Our starting design is a nanobody of 125 residues, which sits with its CDR1, its CDR3 and part of its framework against YafP, a putative N-acetyltransferase from Lactobacillus brevis KB290. Every structure and every verdict on binding here is computed, and none is measured.

Here is the target: MRLKTYEAKDLFDAYQLFRETVQKVNSHDYSPAQITAWLGPDTPAVQAKWQATLLDHQTYTAWQDDELVGFADMTSTGYLDRLYVSADHQGEGIGRELVTALEQAIPVSQYETAASITARPFFMAQGYQVIKQNTVVRDSVAMANFSMVKKANK

And here is the starting nanobody: QVQLVESGGGVVQPGRSLRLSCAASGSTSRISRMGWYRQAPGKQRELVASISTGNGNTNYADSVKGRFTISRDNSKNTMYLQMNSLKPEDTAVYYCYALVRLLYPTPFGGYDLYWGQGTQVTVSS

Predicted structure:
């Protein structure tokens, strides 16, 4: 498994991995209506915004051979925006390596994320702590997530 | 509320150069990235180049690397695309875009993407 900096040519693989992972993994903790609302429509406008934000953030991709198996991005302020690991490669430490690399690349006093029900135990294992449970609404569908923080230590 | 105006398009012979400009106006202080897409007839819009307003990091499509250079004039809120060694396959409408941070981001989005109206580049014969 090899980490690379995101490149614009990776958009299709990253976006498809996001959609597949949400459908296959997050569906264990969210209803079909919630999964549909989370994914949203797959349009050129949505993909263009994904491209622009992935290029603007610190973004790493994880590869096994020529297969994309994960990616994650973080803003310059230490907000971990996205983390997705292939449904076929869960539990292989890919998420930990991605988060570790992002935190090393962006040294701030406190890291933040909004974790799904699915991802909450993973982020707790990385040293994040829940500070608030949220109800978020998208397309008139309510779903839960968790604001989490990690203070950077020596 | 960001407005983008492209200029500098035209008709040129293969091997020649053009420089595109994109002037940004309105709420420009939250622009985090600007760039260019292009769309040839019958094809999907594709990313050409982009530049961060913060650290100046650039990105280029493989098809234009070494020929095109994106740059930005911070004092004028204007972005440029220098297009050298133009080929017929570079013929397209070129669209400027700007990624703008929302003042009040949500868990599903912290940015808006704004587009210009496009400028035609034609590399003929």
């Amino acid at each position: 498994m090899r980490l690379k900096t995101y490149e614009a040519k990776d958009l299709f693989d990253a976006y498809q991995l996001f959609r597949e992972t949400v459908q296959k993994v997050n569906s264990h903790d969210y209803s079909p209506a919630q999964i549909t609302a989370w994914l949203g429509p797959d349009t050129p406008a949505v993909q263009a915004k994904w491209q622009a934000t992935l290029l603007d953030h610190q973004t790493y991709t994880a590869w096994q051979d020529d297969e994309l198996v994960g990616f994650a991005d973080m803003t310059s302020t230490g907000y971990l925006d996205r983390l997705y690991v292939s449904a076929d490669h869960q539990g292989e430490g890919i998420g930990r390596e991605l988060v570790t690399a992002l935190e090393q690349a962006i040294p701030v006093s406190q890291y933040e994320t909004a974790a799904s029900i699915t991802a909450r135990p993973f982020f707790m294992a990385q040293g994040y702590q829940v500070i608030k449970q949220n109800t978020v609404v998208r397309d008139s569908v309510a779903m839960a997530n968790f604001s989490m923080v990690k203070k950077a230590n020596k | 509320q960001v407005q983008l105006v492209e200029s500098g398009g035209g008709v040129v012979q293969p091997g020649r150069s053009l420089r595109l400009s994109c002037a940004a106006s309105g709420s420009t202080s939250r622009i985090s990235r600007m760039g260019w897409y292009r769309q040839a007839p019958g094809k999907q819009r594709e990313l050409v180049a982009s530049i961060s307003t913060g650290n100046g990091n650039t990105n280029y499509a493989d098809s234009v690397k070494g020929r095109f250079t994106i740059s930005r004039d911070n004092s004028k809120n204007t972005m440029y695309l220098q297009m050298n060694s133009l080929k017929p396959e570079d013929t397209a409408v070129y669209y400027c875009y700007a990624l703008v941070r929302l003042l009040y981001p949500t868990p599903f989005g912290g940015y808006d993407l704004y587009w210009g109206q496009g400028t035609q580049v034609t590399v003929s014969s």

We number straight along each chain, with no antibody scheme. The nanobody covers two patches. One is a helical stretch of the target, from Ala48 to Asp56. There the binder's Leu113 and Trp115 lie against Ala48, Leu47 against Gln51, Asn59 against Leu55, and Leu99 against Ala52, Thr53 and Asp56. From CDR1, Ser32 and Arg33 engage that aspartate, while the binder's Tyr111 reaches the target's His57 just beyond it. The other patch lies on the target's strands, where Val136, Arg138 and Met143 receive Pro107 and Phe108 of CDR3. Each variant is made from the best design so far, the incumbent, and compared with it.

We begin with S50R and L113E, and the variant ranks far lower, with no reliable placement on the target. In CDR2, Ser50 only grazes the target's Leu55, so arginine may lack room. Leu113 rests on the target's Ala48 and Lys49, and glutamate, although it might pair with the lysine, gives up a hydrophobic surface. Either mutation could be responsible.

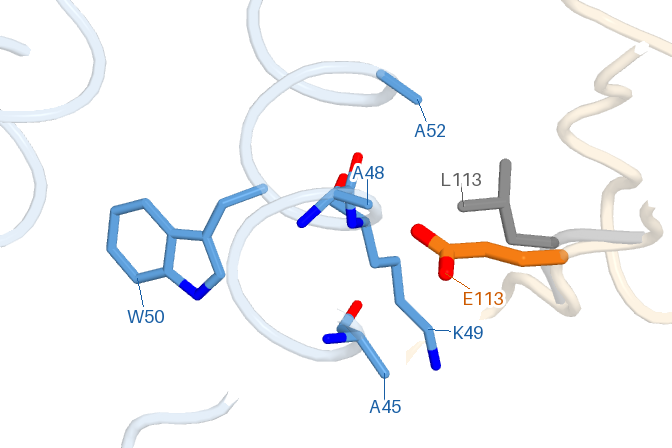
L113E, laid onto the incumbent's pose near target Ala48 and Lys49, with the old side chain gray, the new one orange and target residues blue. Here and below, any dashes link polar atoms that lie close in one sampled model; the text follows the consensus of the predictions, so the two can differ.

L113M ranks higher and becomes the incumbent. Methionine keeps the leucine's contacts with the target's Ala48 and Lys49 and extends to Ala52. The binder's Tyr37 also comes to rest on Ala48, and its Tyr97 on Ala52. Alanines leave a helix face fairly flat, and a flexible, unbranched side chain plausibly lets the nanobody settle more closely over it.

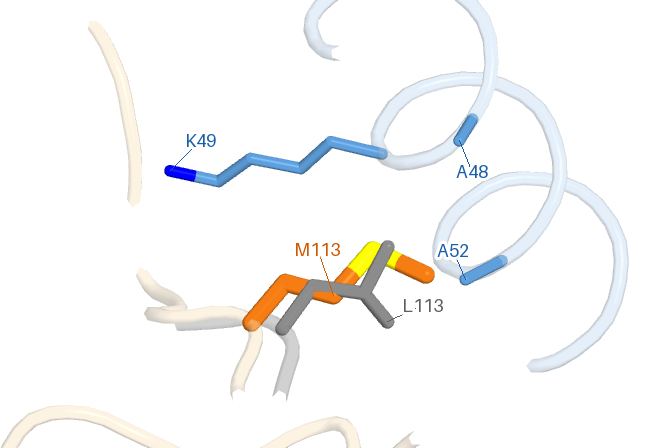
L113M beside target Ala48, Lys49 and Ala52.

With D112E and M113F, the ranking is far lower, and the binding mode becomes uncertain. Asp112 merely brushes the target's Lys49, and glutamate keeps its charge. The bigger chemical change is at 113, where a rigid ring replaces the methionine lying along the helix. Crowding is a reasonable suspicion, but this pair cannot establish it.

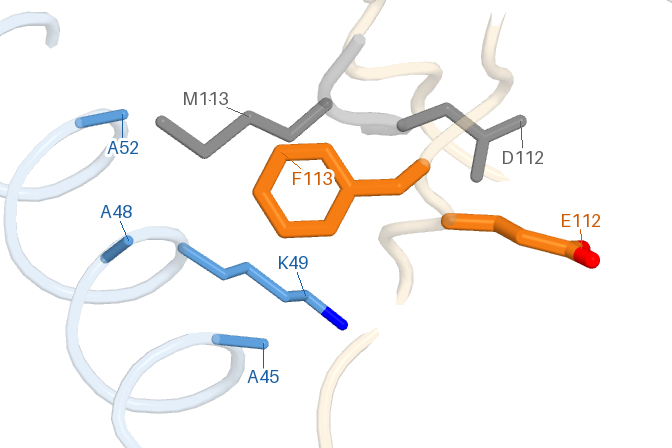
D112E and M113F near target Ala48, Lys49 and Ala52.

Next comes F108Y, which ranks lower. In the incumbent, Phe108 nestles among the target's Trp38, Val136, Arg138 and Met143, whereas tyrosine holds on to Arg138 alone. The only addition is a hydroxyl, which is costly to bury without a partner, and that may be why the ring loses its nonpolar neighbours.

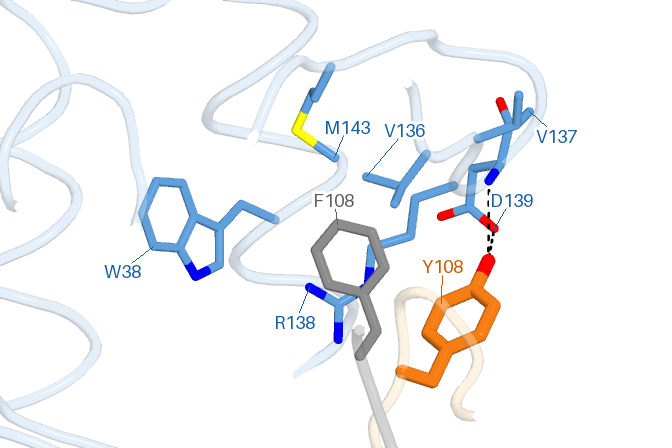
F108Y with target Trp38, Val136, Arg138 and Met143.

The single mutation S50F ranks far lower. A serine that just skims the target's Leu55 gives way to a large ring, and the prediction no longer settles on a complex. Phenylalanine beside leucine sounds like good chemistry, so size is the likelier problem, which would also fit the earlier arginine at this position.

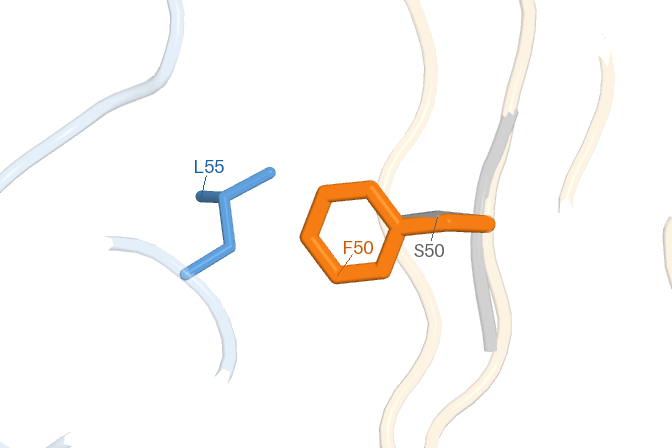
S50F, laid onto the incumbent's pose beside target Leu55.

Combining N59L with L99M puts the variant far lower too. In the incumbent, Asn59 leans on the target's Leu55, and Leu99 covers its Ala52, Thr53 and Asp56. Both replacements look compatible with that packing, yet no dependable pose emerges. The contacts do not explain this result or tell us which mutation matters.

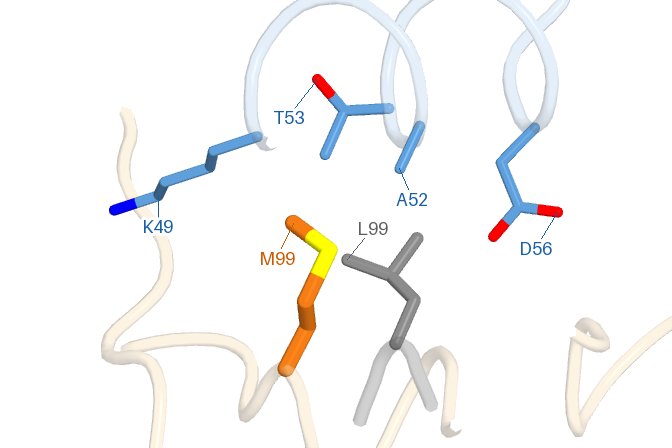
L99M near target Ala52, Thr53 and Asp56.

Now take S32A with Y111R: this ranks far lower and cannot be placed with confidence. Alanine lacks the hydroxyl that Ser32 offers the target's Asp56. Tyr111 lies against the target's Thr53 and His57, hydrogen bonds to that histidine, and bonds through its own backbone to Lys49. Arginine could keep the backbone bond in principle, but hardly reproduces the ring. Both losses may contribute.

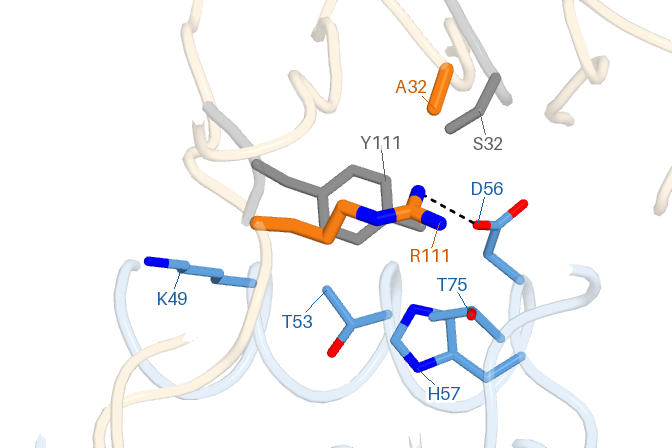
S32A and Y111R with target Lys49, Thr53, Asp56 and His57.

The variant carrying F108W and Y111W ranks far lower. Both positions stay aromatic, but no trustworthy arrangement is found. Tryptophan may be too broad for the place Phe108 occupies by the target's Trp38 and Met143, and at 111 it cannot present a tyrosine hydroxyl to the target's His57. With both patches altered, we cannot divide the blame.

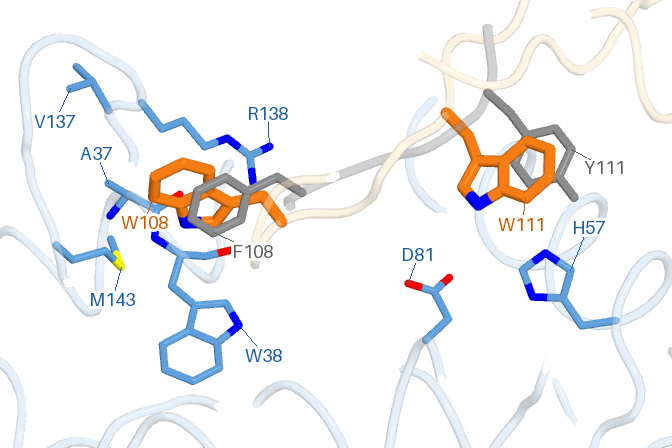
F108W and Y111W with target Trp38, His57, Arg138 and Met143.

S32Y together with M113F also ranks far lower, leaving the pose unresolved. Tyrosine has a hydroxyl, but carries it much farther out than the serine that bonds to the target's Asp56. Phenylalanine again replaces the methionine over the target's Ala48, Lys49 and Ala52. Suspicion of that ring grows, though each time it comes with another mutation.

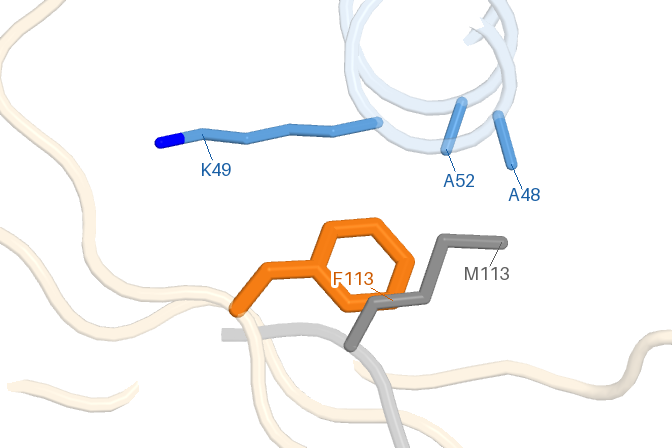
M113F beside target Ala48, Lys49 and Ala52.

S32R on its own ranks higher, so we carry it forward alongside Met113. The serine's hydrogen bond to the target's Asp56 becomes a salt bridge, and the arginine also lies against that residue. The binder's Arg33 and Leu99 stop packing against Asp56, although Arg33 keeps its salt bridge. Meeting the carboxylate with another positive charge appears to be worth that trade.

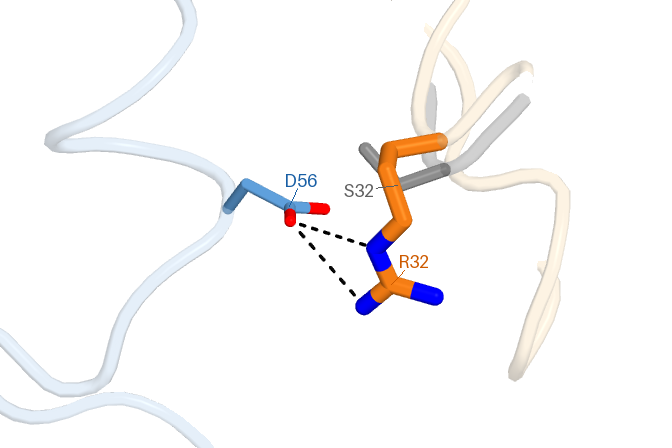
S32R beside target Asp56.

On this new incumbent, F108Y ranks lower. Here phenylalanine touches the target's Val136, Arg138 and Met143, and tyrosine retains the valine and arginine while losing the methionine. The details differ from the earlier attempt, but Met143 drops out both times, which suggests that the hydroxyl disturbs the ring's fit against this nonpolar surface.

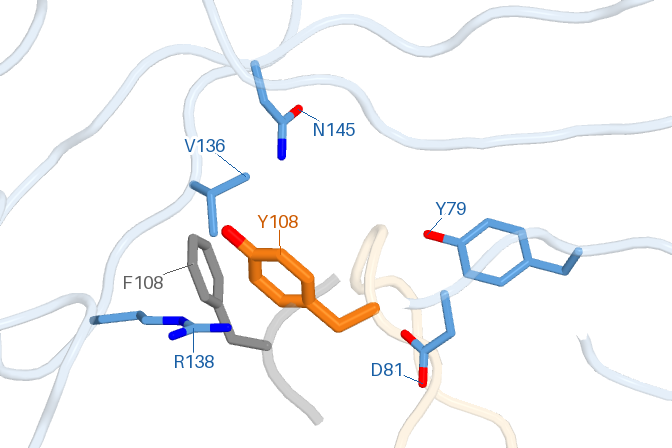
F108Y, with the incumbent laid onto the variant's pose, near target Val136 and Arg138.

Then R33Y ranks far lower, with no convincing complex. Arg33 rests against the target's Leu55, hydrogen bonds to its backbone and forms a salt bridge with Asp56. Tyrosine might supply some packing, but it has no positive charge and a very different shape. Because this mutation comes alone, it is good evidence that the modelled interface depends on this arginine.

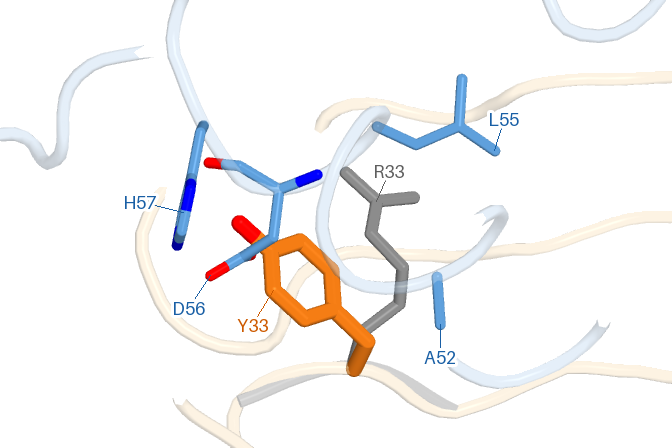
R33Y, laid onto the incumbent's pose near target Leu55 and Asp56.

For L99R, the ranking is likewise far lower. Leu99 sits over the target's Ala52 and Thr53, small residues whose methyl groups suit a leucine. With arginine, the nanobody has no well-defined position. The likely trouble is a long, charged side chain forced into a close-fitting spot, which even the target's nearby Asp56 seems unable to offset.

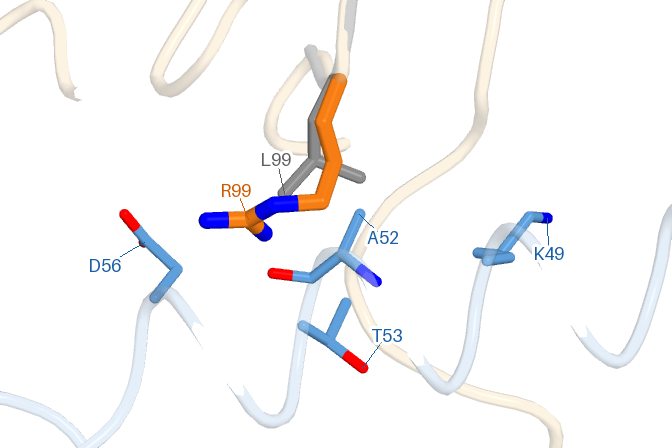
L99R, laid onto the incumbent's pose near target Ala52, Thr53 and Asp56.

D112E by itself ranks about level with the incumbent, and Asp112 stays. The longer glutamate turns a glancing contact with the target's Lys49 into a salt bridge, but such pairs often gain little when water competes for the charges. This tolerance also points toward M113F as the problem in their earlier pairing, although the incumbent has changed since.

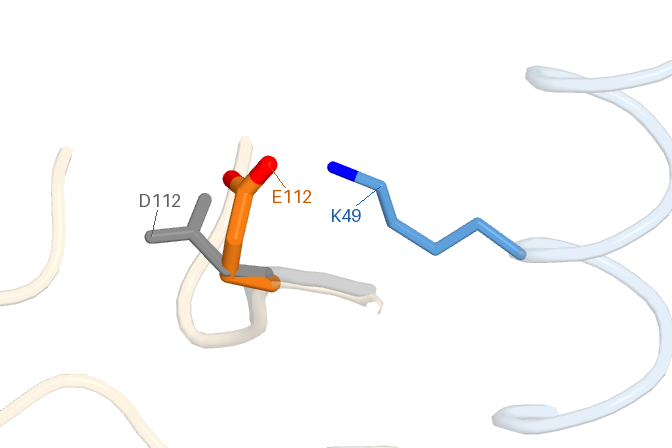
D112E beside target Lys49.

The pair R101E and P107W ranks higher, and both mutations enter the incumbent. Pro107 touches only the target's Val136. Tryptophan keeps that contact, spreads across Trp38, Ser116, Met143 and Asn145, and hydrogen bonds to the backbone of Ala114. A broad ring with its own NH donor suits such a mixed surface. Position 101 has no lasting contact with the target before or after, so tryptophan is the likelier source of the gain, but we cannot exclude an effect of the charge reversal.

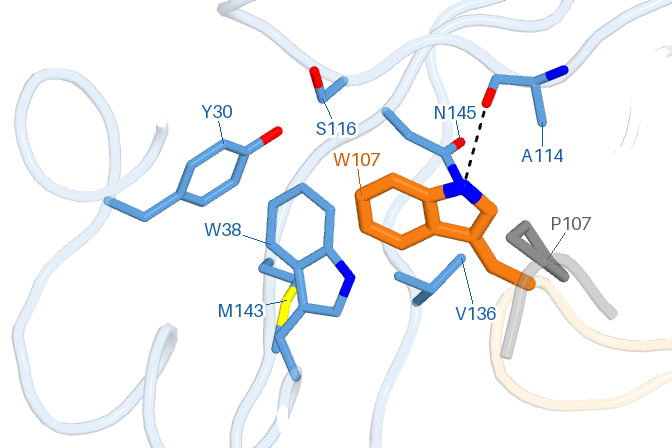
P107W among target Trp38, Ala114, Ser116, Val136, Met143 and Asn145.

Back in CDR1, R32N with R33K ranks far lower, and confidence in the pose is lost. Both arginines form salt bridges with the target's Asp56. Asparagine is shorter and neutral, while lysine keeps the charge but lacks the branched group that probably helps Arg33 reach the target's Leu55 backbone as well. Either change could undo the arrangement.

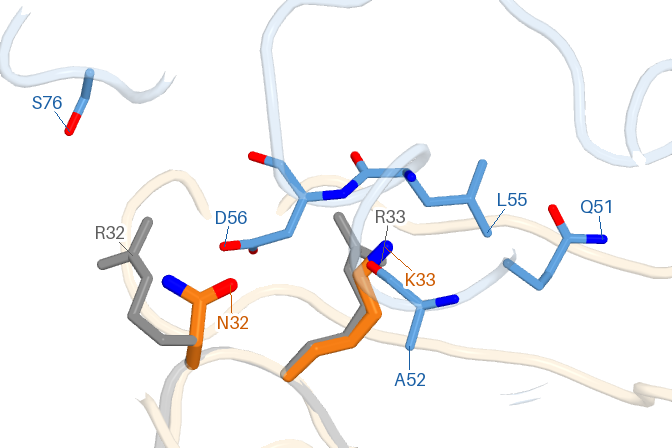
R32N and R33K, laid onto the incumbent's pose near target Leu55 and Asp56.

With Trp107 as its neighbour, F108Y ranks far lower. Phenylalanine contacts the target's Trp38, Val136, Arg138 and Met143, and tyrosine keeps just Val136. The damage also spreads to the binder's Trp107, which loses the target's Trp38 and Ser116 and its bond to Ala114. The adjacent rings seem to seat together, which could explain why the same hydroxyl costs more here.

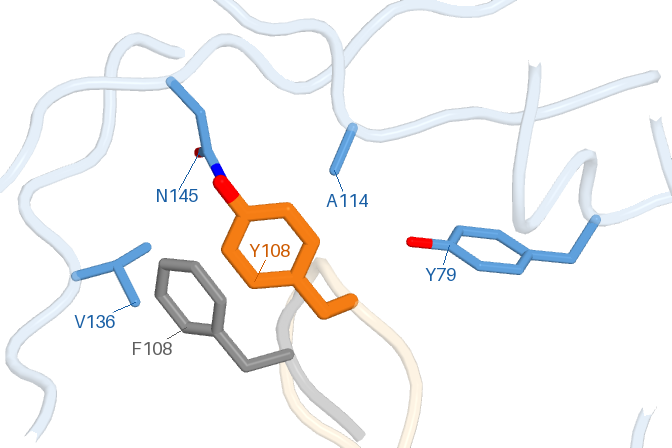
F108Y, with the incumbent laid onto the variant's pose, near target Ala114, Val136 and Asn145.

The best design overall therefore carries S32R, R101E, P107W and L113M. It ranks far higher than the starting nanobody, and its interface is predicted with confidence.

Here is its sequence: QVQLVESGGGVVQPGRSLRLSCAASGSTSRIRRMGWYRQAPGKQRELVASISTGNGNTNYADSVKGRFTISRDNSKNTMYLQMNSLKPEDTAVYYCYALVELLYPTWFGGYDMYWGQGTQVTVSS

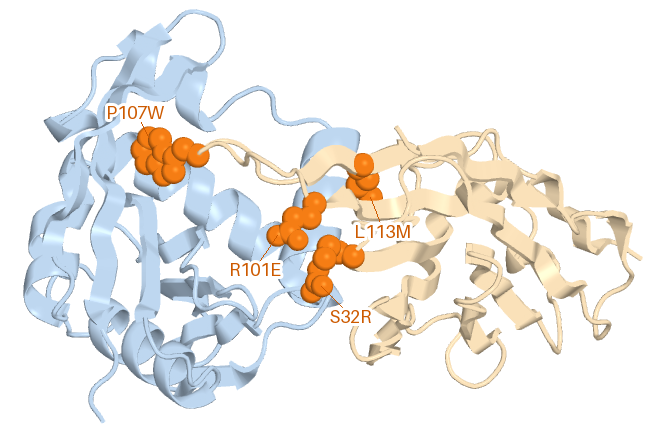
The final complex, with the target pale blue, the binder pale orange and the side chains that differ from the start as orange spheres.

So what does this target want from a binder? Along its helix, the predictions favor close, nonpolar packing, with the binder's Leu99 over Ala52 and Thr53, and a flexible Met113 over Ala48, Lys49 and Ala52. At the target's Asp56 they favor positive charge, supplied by arginines at 32 and 33, and the binder's Tyr111 is worth keeping against His57. On the strands they favor adjacent aromatics: a tryptophan at 107 that can bond to the target's backbone, seen only alongside Glu101, and a plain phenylalanine at 108.

The predictions argue against tyrosine at binder positions 33 and 108, arginine at 99 and bulk at 50, and, less directly, against a ring or a charge at 113. An added salt bridge from 112 brings no clear benefit. For stronger predicted binding, extend the contacts on both patches while preserving the close fit along the helix and the phenylalanine's nonpolar seat.